# Mutational analysis of a minibinder designed against Immunity protein 50

The target was Immunity protein 50 from Eubacterium.

Target sequence: MNTEFDLYGFDLPCGLIHDQKLSNVKVENDTIVLTFDIELYPQNYSDDTIYNQYKDFKHCDMIIEMPECSDPNLQFQTTANSKGEFKGLQLEVDDFVNVLNNASSAEFVDCYVRCGEVIIDLAVGFYDAKDDCKKYKNYTWCVINTEASKLKWNWY

Starting binder sequence: GDLSKEEVAAMTIPQLVRAADEAIRVGASMHNLRLIKKVLKRKANKAPEPSPDAKVALDRLTDALREGMRQEALNQ

In silico complex, binder last:
């Protein structure tokens, strides 16, 4: 099931994938694709119609189409201290994709849209990593901030 | 007109800073602003020394792109 949204609207279905686990990210041809493994629980929905519409899907791709030559800001962030201060680690696309795909955990938190930009917040963890991901153990957030021309949601 | 990826990739950081300043001044296309910003950011990140001029230019390019996106939204 496919839904498309222009980035000038303000009714995005971000709540439908809240807390769902990211299983894959890829970036190709000015397009970012985030794949989520879907597990919905009826007690989290006040409207059974919405739950029943989505309950049988196993995956959802969140697809971000970017204008040509866009430069997405792709970073991991530490937990903010009591003053709201944090460290950010910006990565180039290939490094970002590799690090995020090897995170111990990654879950959708929210997305925000404004005037042709999208911001996606993921909660991440790099614990119990035995390999190259252990050096990222202090990073708890992943933030994707990019221009986008279209958002698509593909449920399957 | 629109700059090619090859033309911009050949520019040095000082040349990219000047290209950014000119593009902002004349109201260049969103394509040119995006391309200059992308290449300047990559070269500045790989440089052995920080470039304060590049940092300023990148901030100005970000502001110009956001203004351009706002103008596109108003024309919808």

Every structure and outcome described here was predicted by computation, and none was measured.

## Step 1: R42F

Arg42, in helix 3 of the binder, formed a salt bridge with target Glu92. Its mutation to phenylalanine was predicted to be neutral, and the starting design remained the baseline. Phe42 made no persistent contact with the target, which suggested that this salt bridge contributed little.

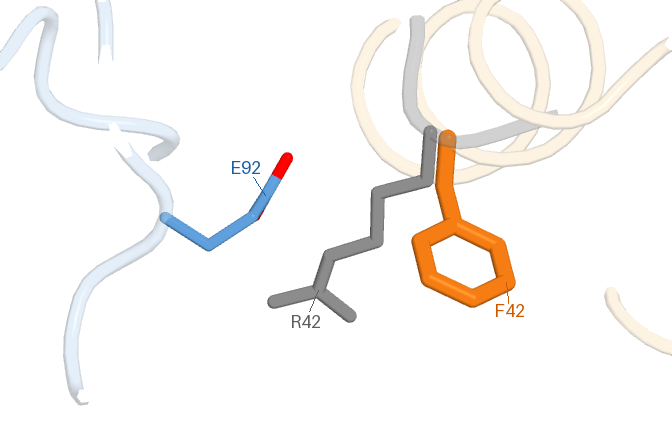
The R42F site, with the old side chain in gray, the new one in orange and target Glu92 in blue. Only one of the repeated predictions is pictured each time, with dashes for its possible hydrogen bonds; the discussion ignores those that don't recur across predictions.

## Step 2: H31R

His31, also in binder helix 3, only grazed target Glu68 and Cys69. The modelled interface improved with H31R, which joined the baseline. Arg31 packed against both residues and formed a salt bridge with Glu68, probably because arginine is longer than histidine and reliably charged. The gain came although binder Asp2 now lay near the like-charged Glu68, and binder Arg66 and Met69 lost contact with target Glu117 and Gly116, respectively.

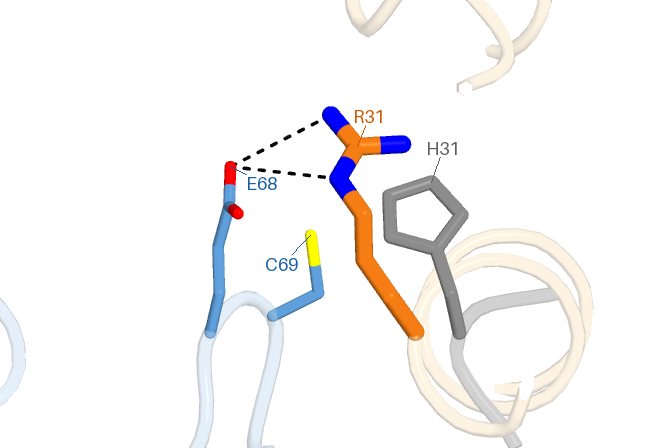
H31R beside target Glu68 and Cys69.

## Step 3: K38R

In helix 3, binder Lys38 hydrogen-bonded to the backbone of target Ser70 and rested against Asp71. K38R was expected neither to help nor to hurt, and was not retained. Arg38 lacked the hydrogen bond but lay against target Cys69 and Asp71, while binder Arg66 regained its salt bridge to target Glu117. Either long, basic side chain appeared to suit this acidic loop.

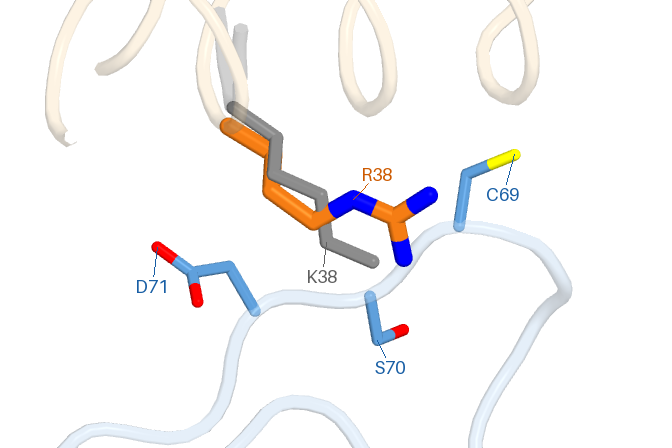
K38R with target Cys69, Ser70 and Asp71.

## Step 4: R34D

Arg34 of binder helix 3 packed against target Pro67, Cys69 and Glu147, pairing its charge with the glutamate. R34D was predicted to impair binding severely, so Arg34 was kept. The variant could not be placed reliably on the target. Aspartate presumably fell short of the surface that arginine had covered and brought a negative charge to an already acidic site.

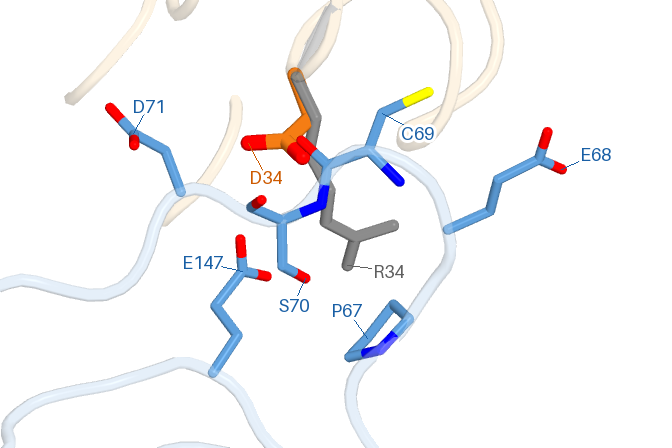
R34D laid onto the baseline pose, with target Pro67 to Asp71 and Glu147.

## Step 5: Q76R

Gln76, the binder's C-terminal loop residue, leaned on target Tyr8. Arginine in its place left the modelled interface about as good as before and was not adopted. Arg76 preserved the contact with Tyr8, and its added charge evidently found no partner.

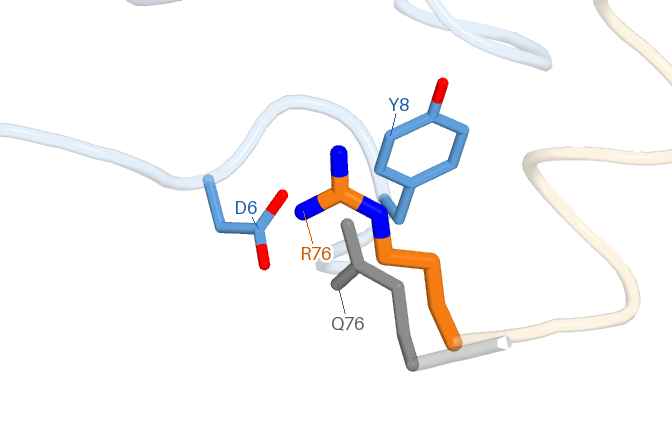
Q76R near target Asp6 and Tyr8.

## Step 6: K38F

K38F replaced the binder lysine that contacted target Asp71 and the Ser70 backbone. The mutation was predicted to be strongly deleterious and was set aside. No dependable binding geometry emerged. Since arginine had been tolerated here, the likely cause was that a rigid, uncharged ring could neither donate hydrogen bonds nor complement the acidic loop.

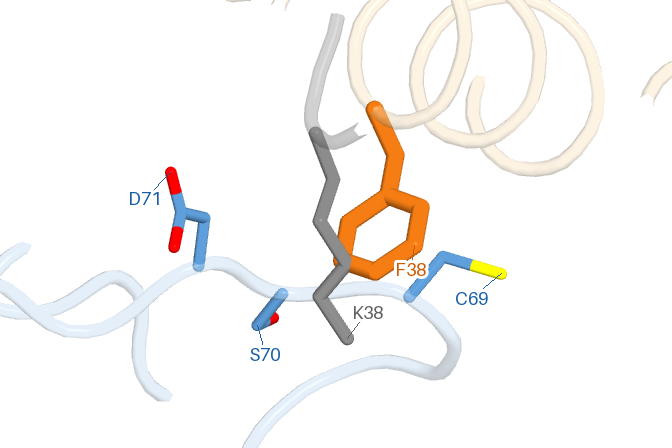
K38F alongside target Cys69, Ser70 and Asp71.

## Step 7: K5R + R34V + E72Y

Three binder residues were mutated together. Lys5 in helix 1 formed a salt bridge with target Glu68, Arg34 engaged target Pro67, Cys69 and Glu147, and Glu72 in helix 4 lightly brushed target Tyr8. The modelled interface deteriorated sharply, and the baseline stood. The complex was too uncertain for contacts to be assigned. Loss of Arg34 was a plausible cause in view of step 4, but its effect could not be separated from those of the other mutations.

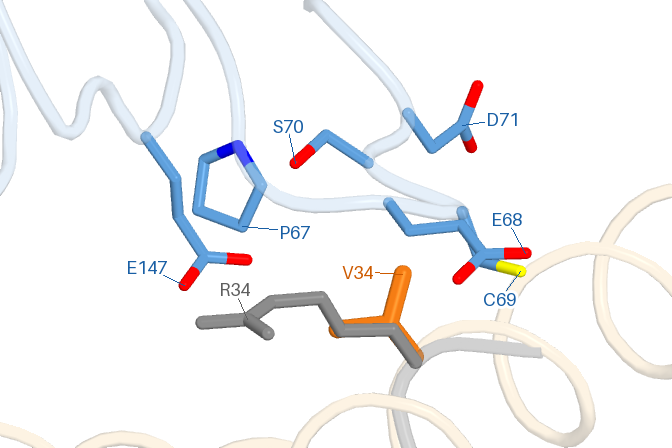
R34V laid onto the baseline pose, near target Pro67 to Asp71 and Glu147.

## Step 8: R66V

Arg66, in binder helix 4, had no stable target contact in this baseline. R66V was predicted to leave binding essentially unchanged and was not carried forward. Val66 likewise engaged nothing, consistent with a minor role for the position at this stage.

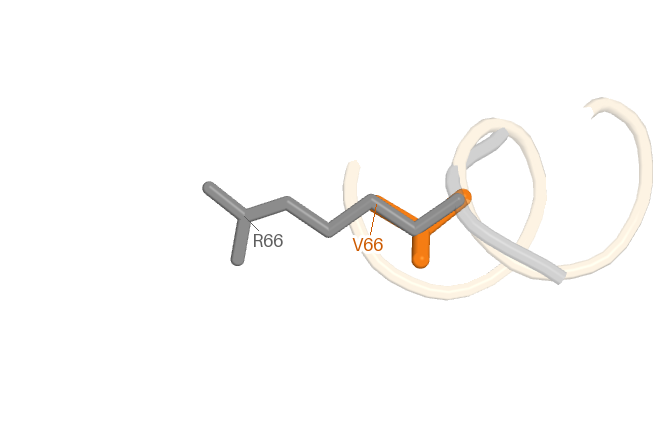
The R66V site, with no target residue near enough to be drawn.

## Step 9: L35F

Leu35 in binder helix 3 made a hydrophobic contact with target Cys69. A phenylalanine there was expected to hurt binding, and leucine stayed. The variant's position on the target was uncertain. The larger, flatter side chain may have fitted poorly beside Cys69, around which several binder residues already clustered.

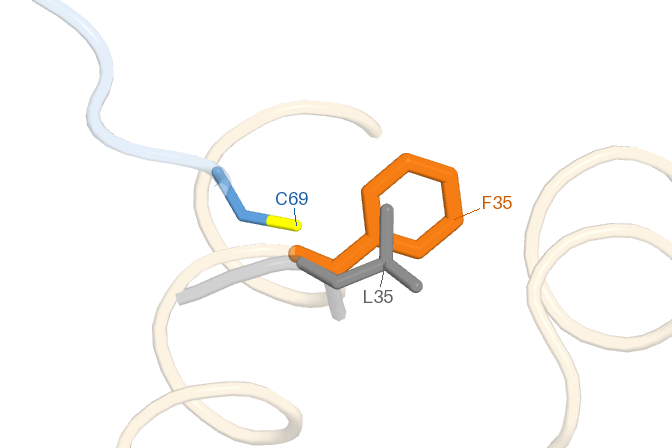
L35F next to target Cys69.

## Step 10: K41R

Lys41, farther along binder helix 3, formed a salt bridge with target Asp71. K41R was predicted to be highly beneficial and entered the baseline alongside H31R. Arg41 packed against Asp71 and formed salt bridges with both it and target Glu92, probably because the broad guanidinium group could span two carboxylates. Elsewhere, binder Lys38, Arg66 and Met69 regained contact with target Cys69, Glu117 and Gly116, respectively, while binder Arg42 gave up a salt bridge to Asp71.

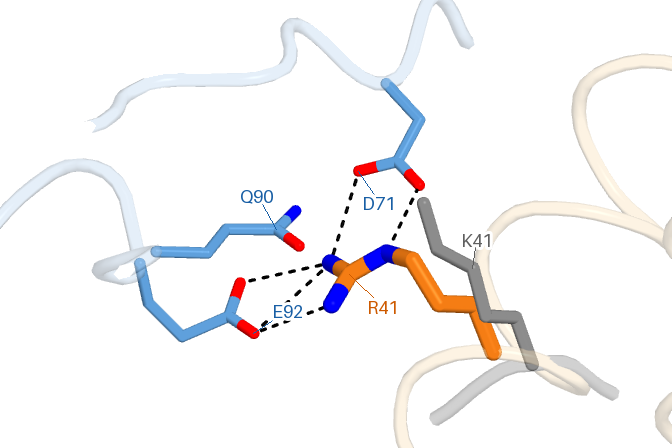
K41R with target Asp71, Gln90 and Glu92.

## Step 11: K38S + M69Y + E72F

Binder Lys38 lay against target Cys69 and Asp71. In helix 4, Met69 covered target Gly116, Glu117 and Glu147, and Glu72 scarcely reached target Tyr8. Mutating all three was predicted to impair binding greatly, and the set was rejected.

Ser38 touched only Asp71, Tyr69 packed against target Cys115, Gly116 and Glu147, and Phe72 met Tyr8. Binder Lys5 and Ala73 gained contacts with target Glu68 and Cys115, respectively, whereas Gln76 left Tyr8. Binder Arg34 exchanged its salt bridge to Glu147 for a hydrogen bond to the Glu68 backbone. The new packing apparently did not offset the weaker charge pairing, although no single mutation could be held responsible.

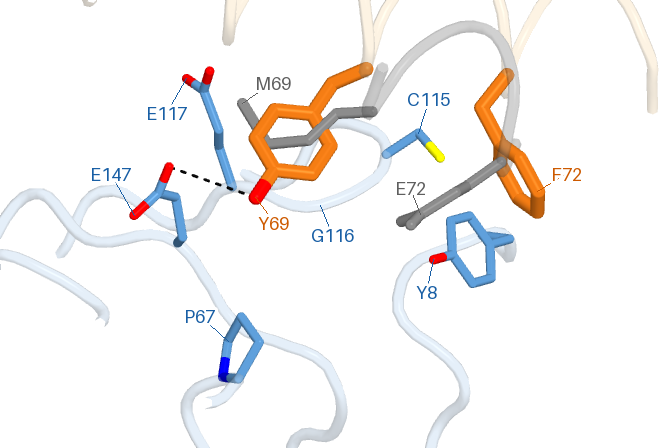
M69Y and E72F with target Tyr8, Pro67, Cys115 to Glu117 and Glu147.

## Step 12: R34S

R34S placed a small polar residue where binder Arg34 contacted target Pro67, Cys69 and Glu147. The predicted effect was strongly deleterious, and the baseline was unchanged. No well-defined complex was obtained. Because serine is uncharged, repulsion could not account for every result at this position, and the loss of arginine's reach and positive charge was the likelier common cause.

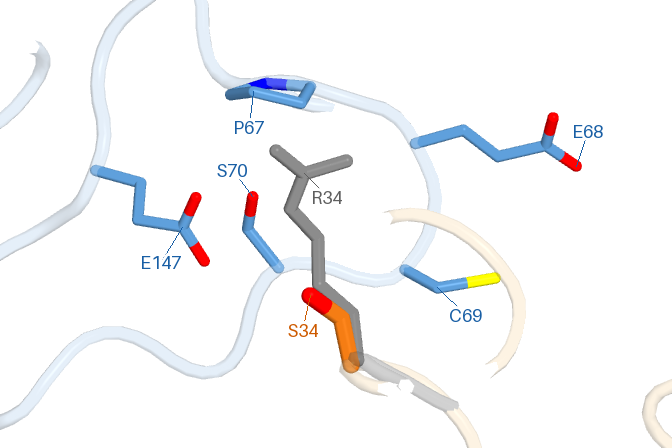
R34S laid onto the baseline pose, beside target Pro67 to Ser70 and Glu147.

## Step 13: R31W

Binder Arg31 rested on target Glu68 and Cys69 and formed a salt bridge with the former. With R31W the modelled interface deteriorated markedly, so arginine was retained. Trp31 still packed against both residues and hydrogen-bonded to Glu68, and binder Asp2 no longer lay close to that glutamate. Together with the histidine result, this suggested that the position depended on positive charge more than on bulk or hydrogen bonding.

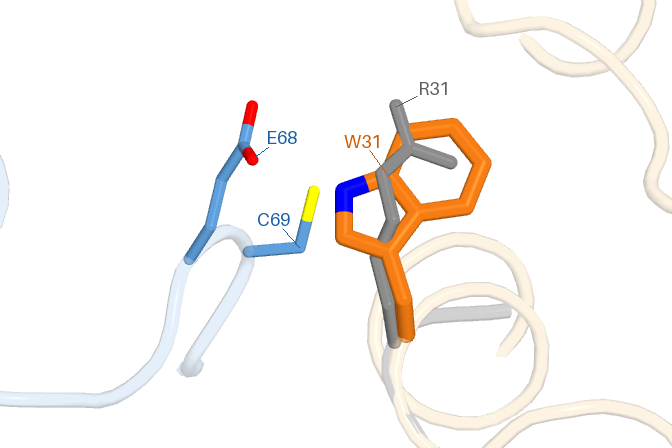
R31W with target Glu68 and Cys69.

## Step 14: R41M

Binder Arg41 bridged target Asp71 and Glu92. Methionine in its place was expected to hurt binding substantially and was not kept. Met41 made only glancing contact with Asp71. Binder Arg42 resumed its salt bridge to that aspartate, but binder Lys38 and Met69 withdrew from target Cys69 and Gly116, respectively. A long side chain without charge seemed insufficient between two acidic residues.

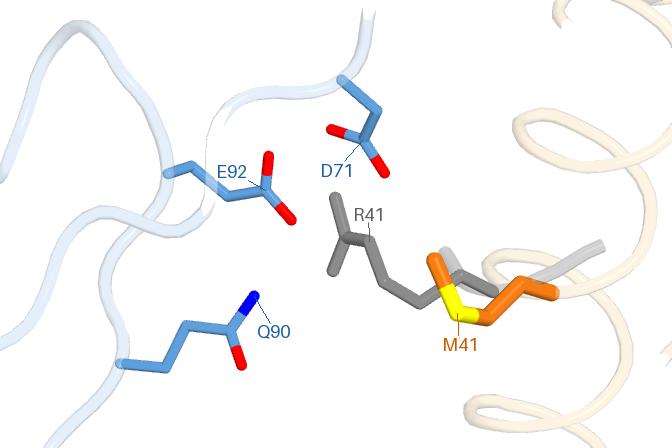
R41M near target Asp71, Gln90 and Glu92.

## Step 15: R41Y + E72F + A73M

These mutations replaced binder Arg41, the partner of target Asp71 and Glu92, and two helix 4 residues: Glu72, which skimmed target Tyr8, and Ala73, which packed against it. The combination was predicted to be highly deleterious and was discarded. Its binding mode could not be established. Removal of the Arg41 salt bridges may have sufficed, as step 14 suggested, but the other mutations were not tested alone.

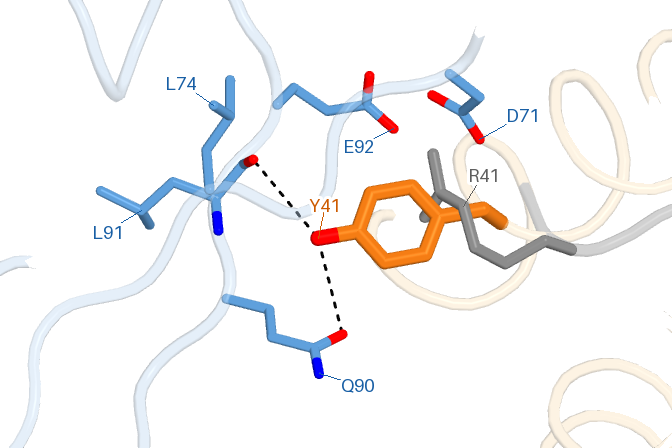
R41Y among target Asp71, Leu74 and Gln90 to Glu92.

## Step 16: L35A

L35A shortened the binder side chain that sat against target Cys69. It was predicted to impair binding, and Leu35 remained. Ala35 still touched Cys69, but binder Lys38 no longer did, and binder Asp2 ceased to approach target Glu68. Alanine probably buried less surface. With phenylalanine also disfavored, the site appeared to prefer a hydrophobic residue of intermediate size.

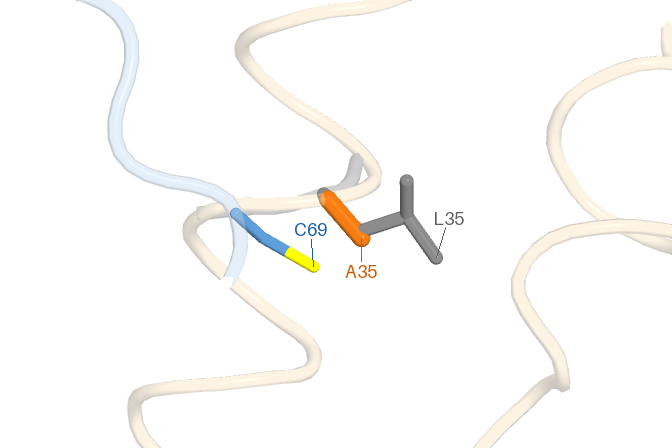
L35A beside target Cys69.

## Step 17: R42K + M69N + Q76N

Binder Arg42 packed and paired its charge with target Glu92, Met69 lay across target Gly116, Glu117 and Glu147, and Gln76 contacted target Tyr8. The triple mutation was predicted to improve binding and became the baseline. Lys42 stayed against Glu92 without a salt bridge, Asn69 hydrogen-bonded to Glu147, and Asn76 hardly reached Tyr8. The new hydrogen bond may have suited this acidic surface better than methionine's packing, but the individual contributions were not resolved.

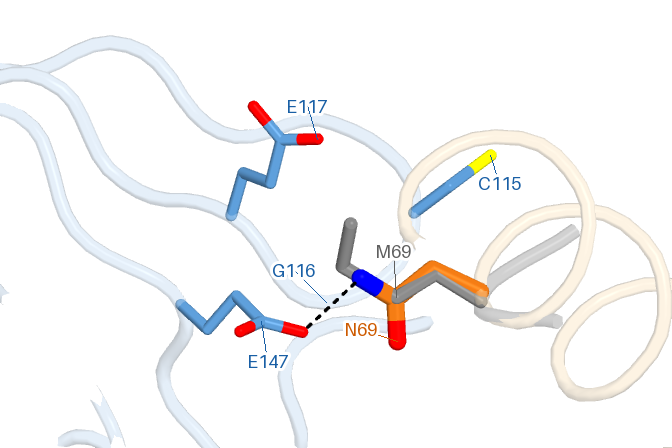
M69N with target Cys115, Gly116, Glu117 and Glu147.

## Final design and interface preferences

The best design carried H31R + K41R + R42K + M69N + Q76N. Its interface was modelled with confidence, and its predicted binding was far better than that of the starting design.

Final binder sequence: GDLSKEEVAAMTIPQLVRAADEAIRVGASMRNLRLIKKVLRKKANKAPEPSPDAKVALDRLTDALREGNRQEALNN

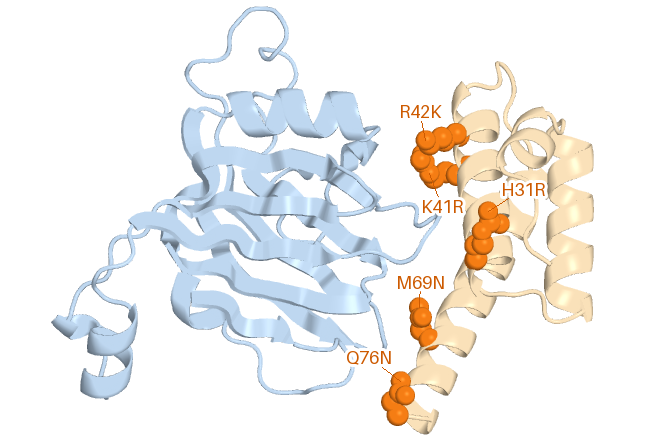
The whole final complex, with the target in pale blue, the binder in pale orange and the side chains that differ from the start as orange spheres.

The predictions favored a basic face on binder helix 3, set against the target's acidic Pro67 to Asp71 loop and nearby glutamates. Three binder arginines appeared to carry the interface: Arg31 at target Glu68, Arg34 at target Glu147, and Arg41 between target Asp71 and Glu92, where even lysine was much less favorable. Binder position 38 accepted lysine or arginine, and position 35 did best with a medium-sized hydrophobic residue, leucine, against target Cys69.

Binder positions 42, 66 and 76 tolerated the single mutations tried, and position 69 accommodated a small hydrogen-bond donor facing target Glu147. The predictions argued against replacing the basic residues at 31, 34, 38 or 41 with uncharged or acidic ones, and against enlarging or shrinking Leu35. No variant that added an aromatic side chain improved the modelled interface, which favored long, positively charged residues within reach of the target's carboxylates.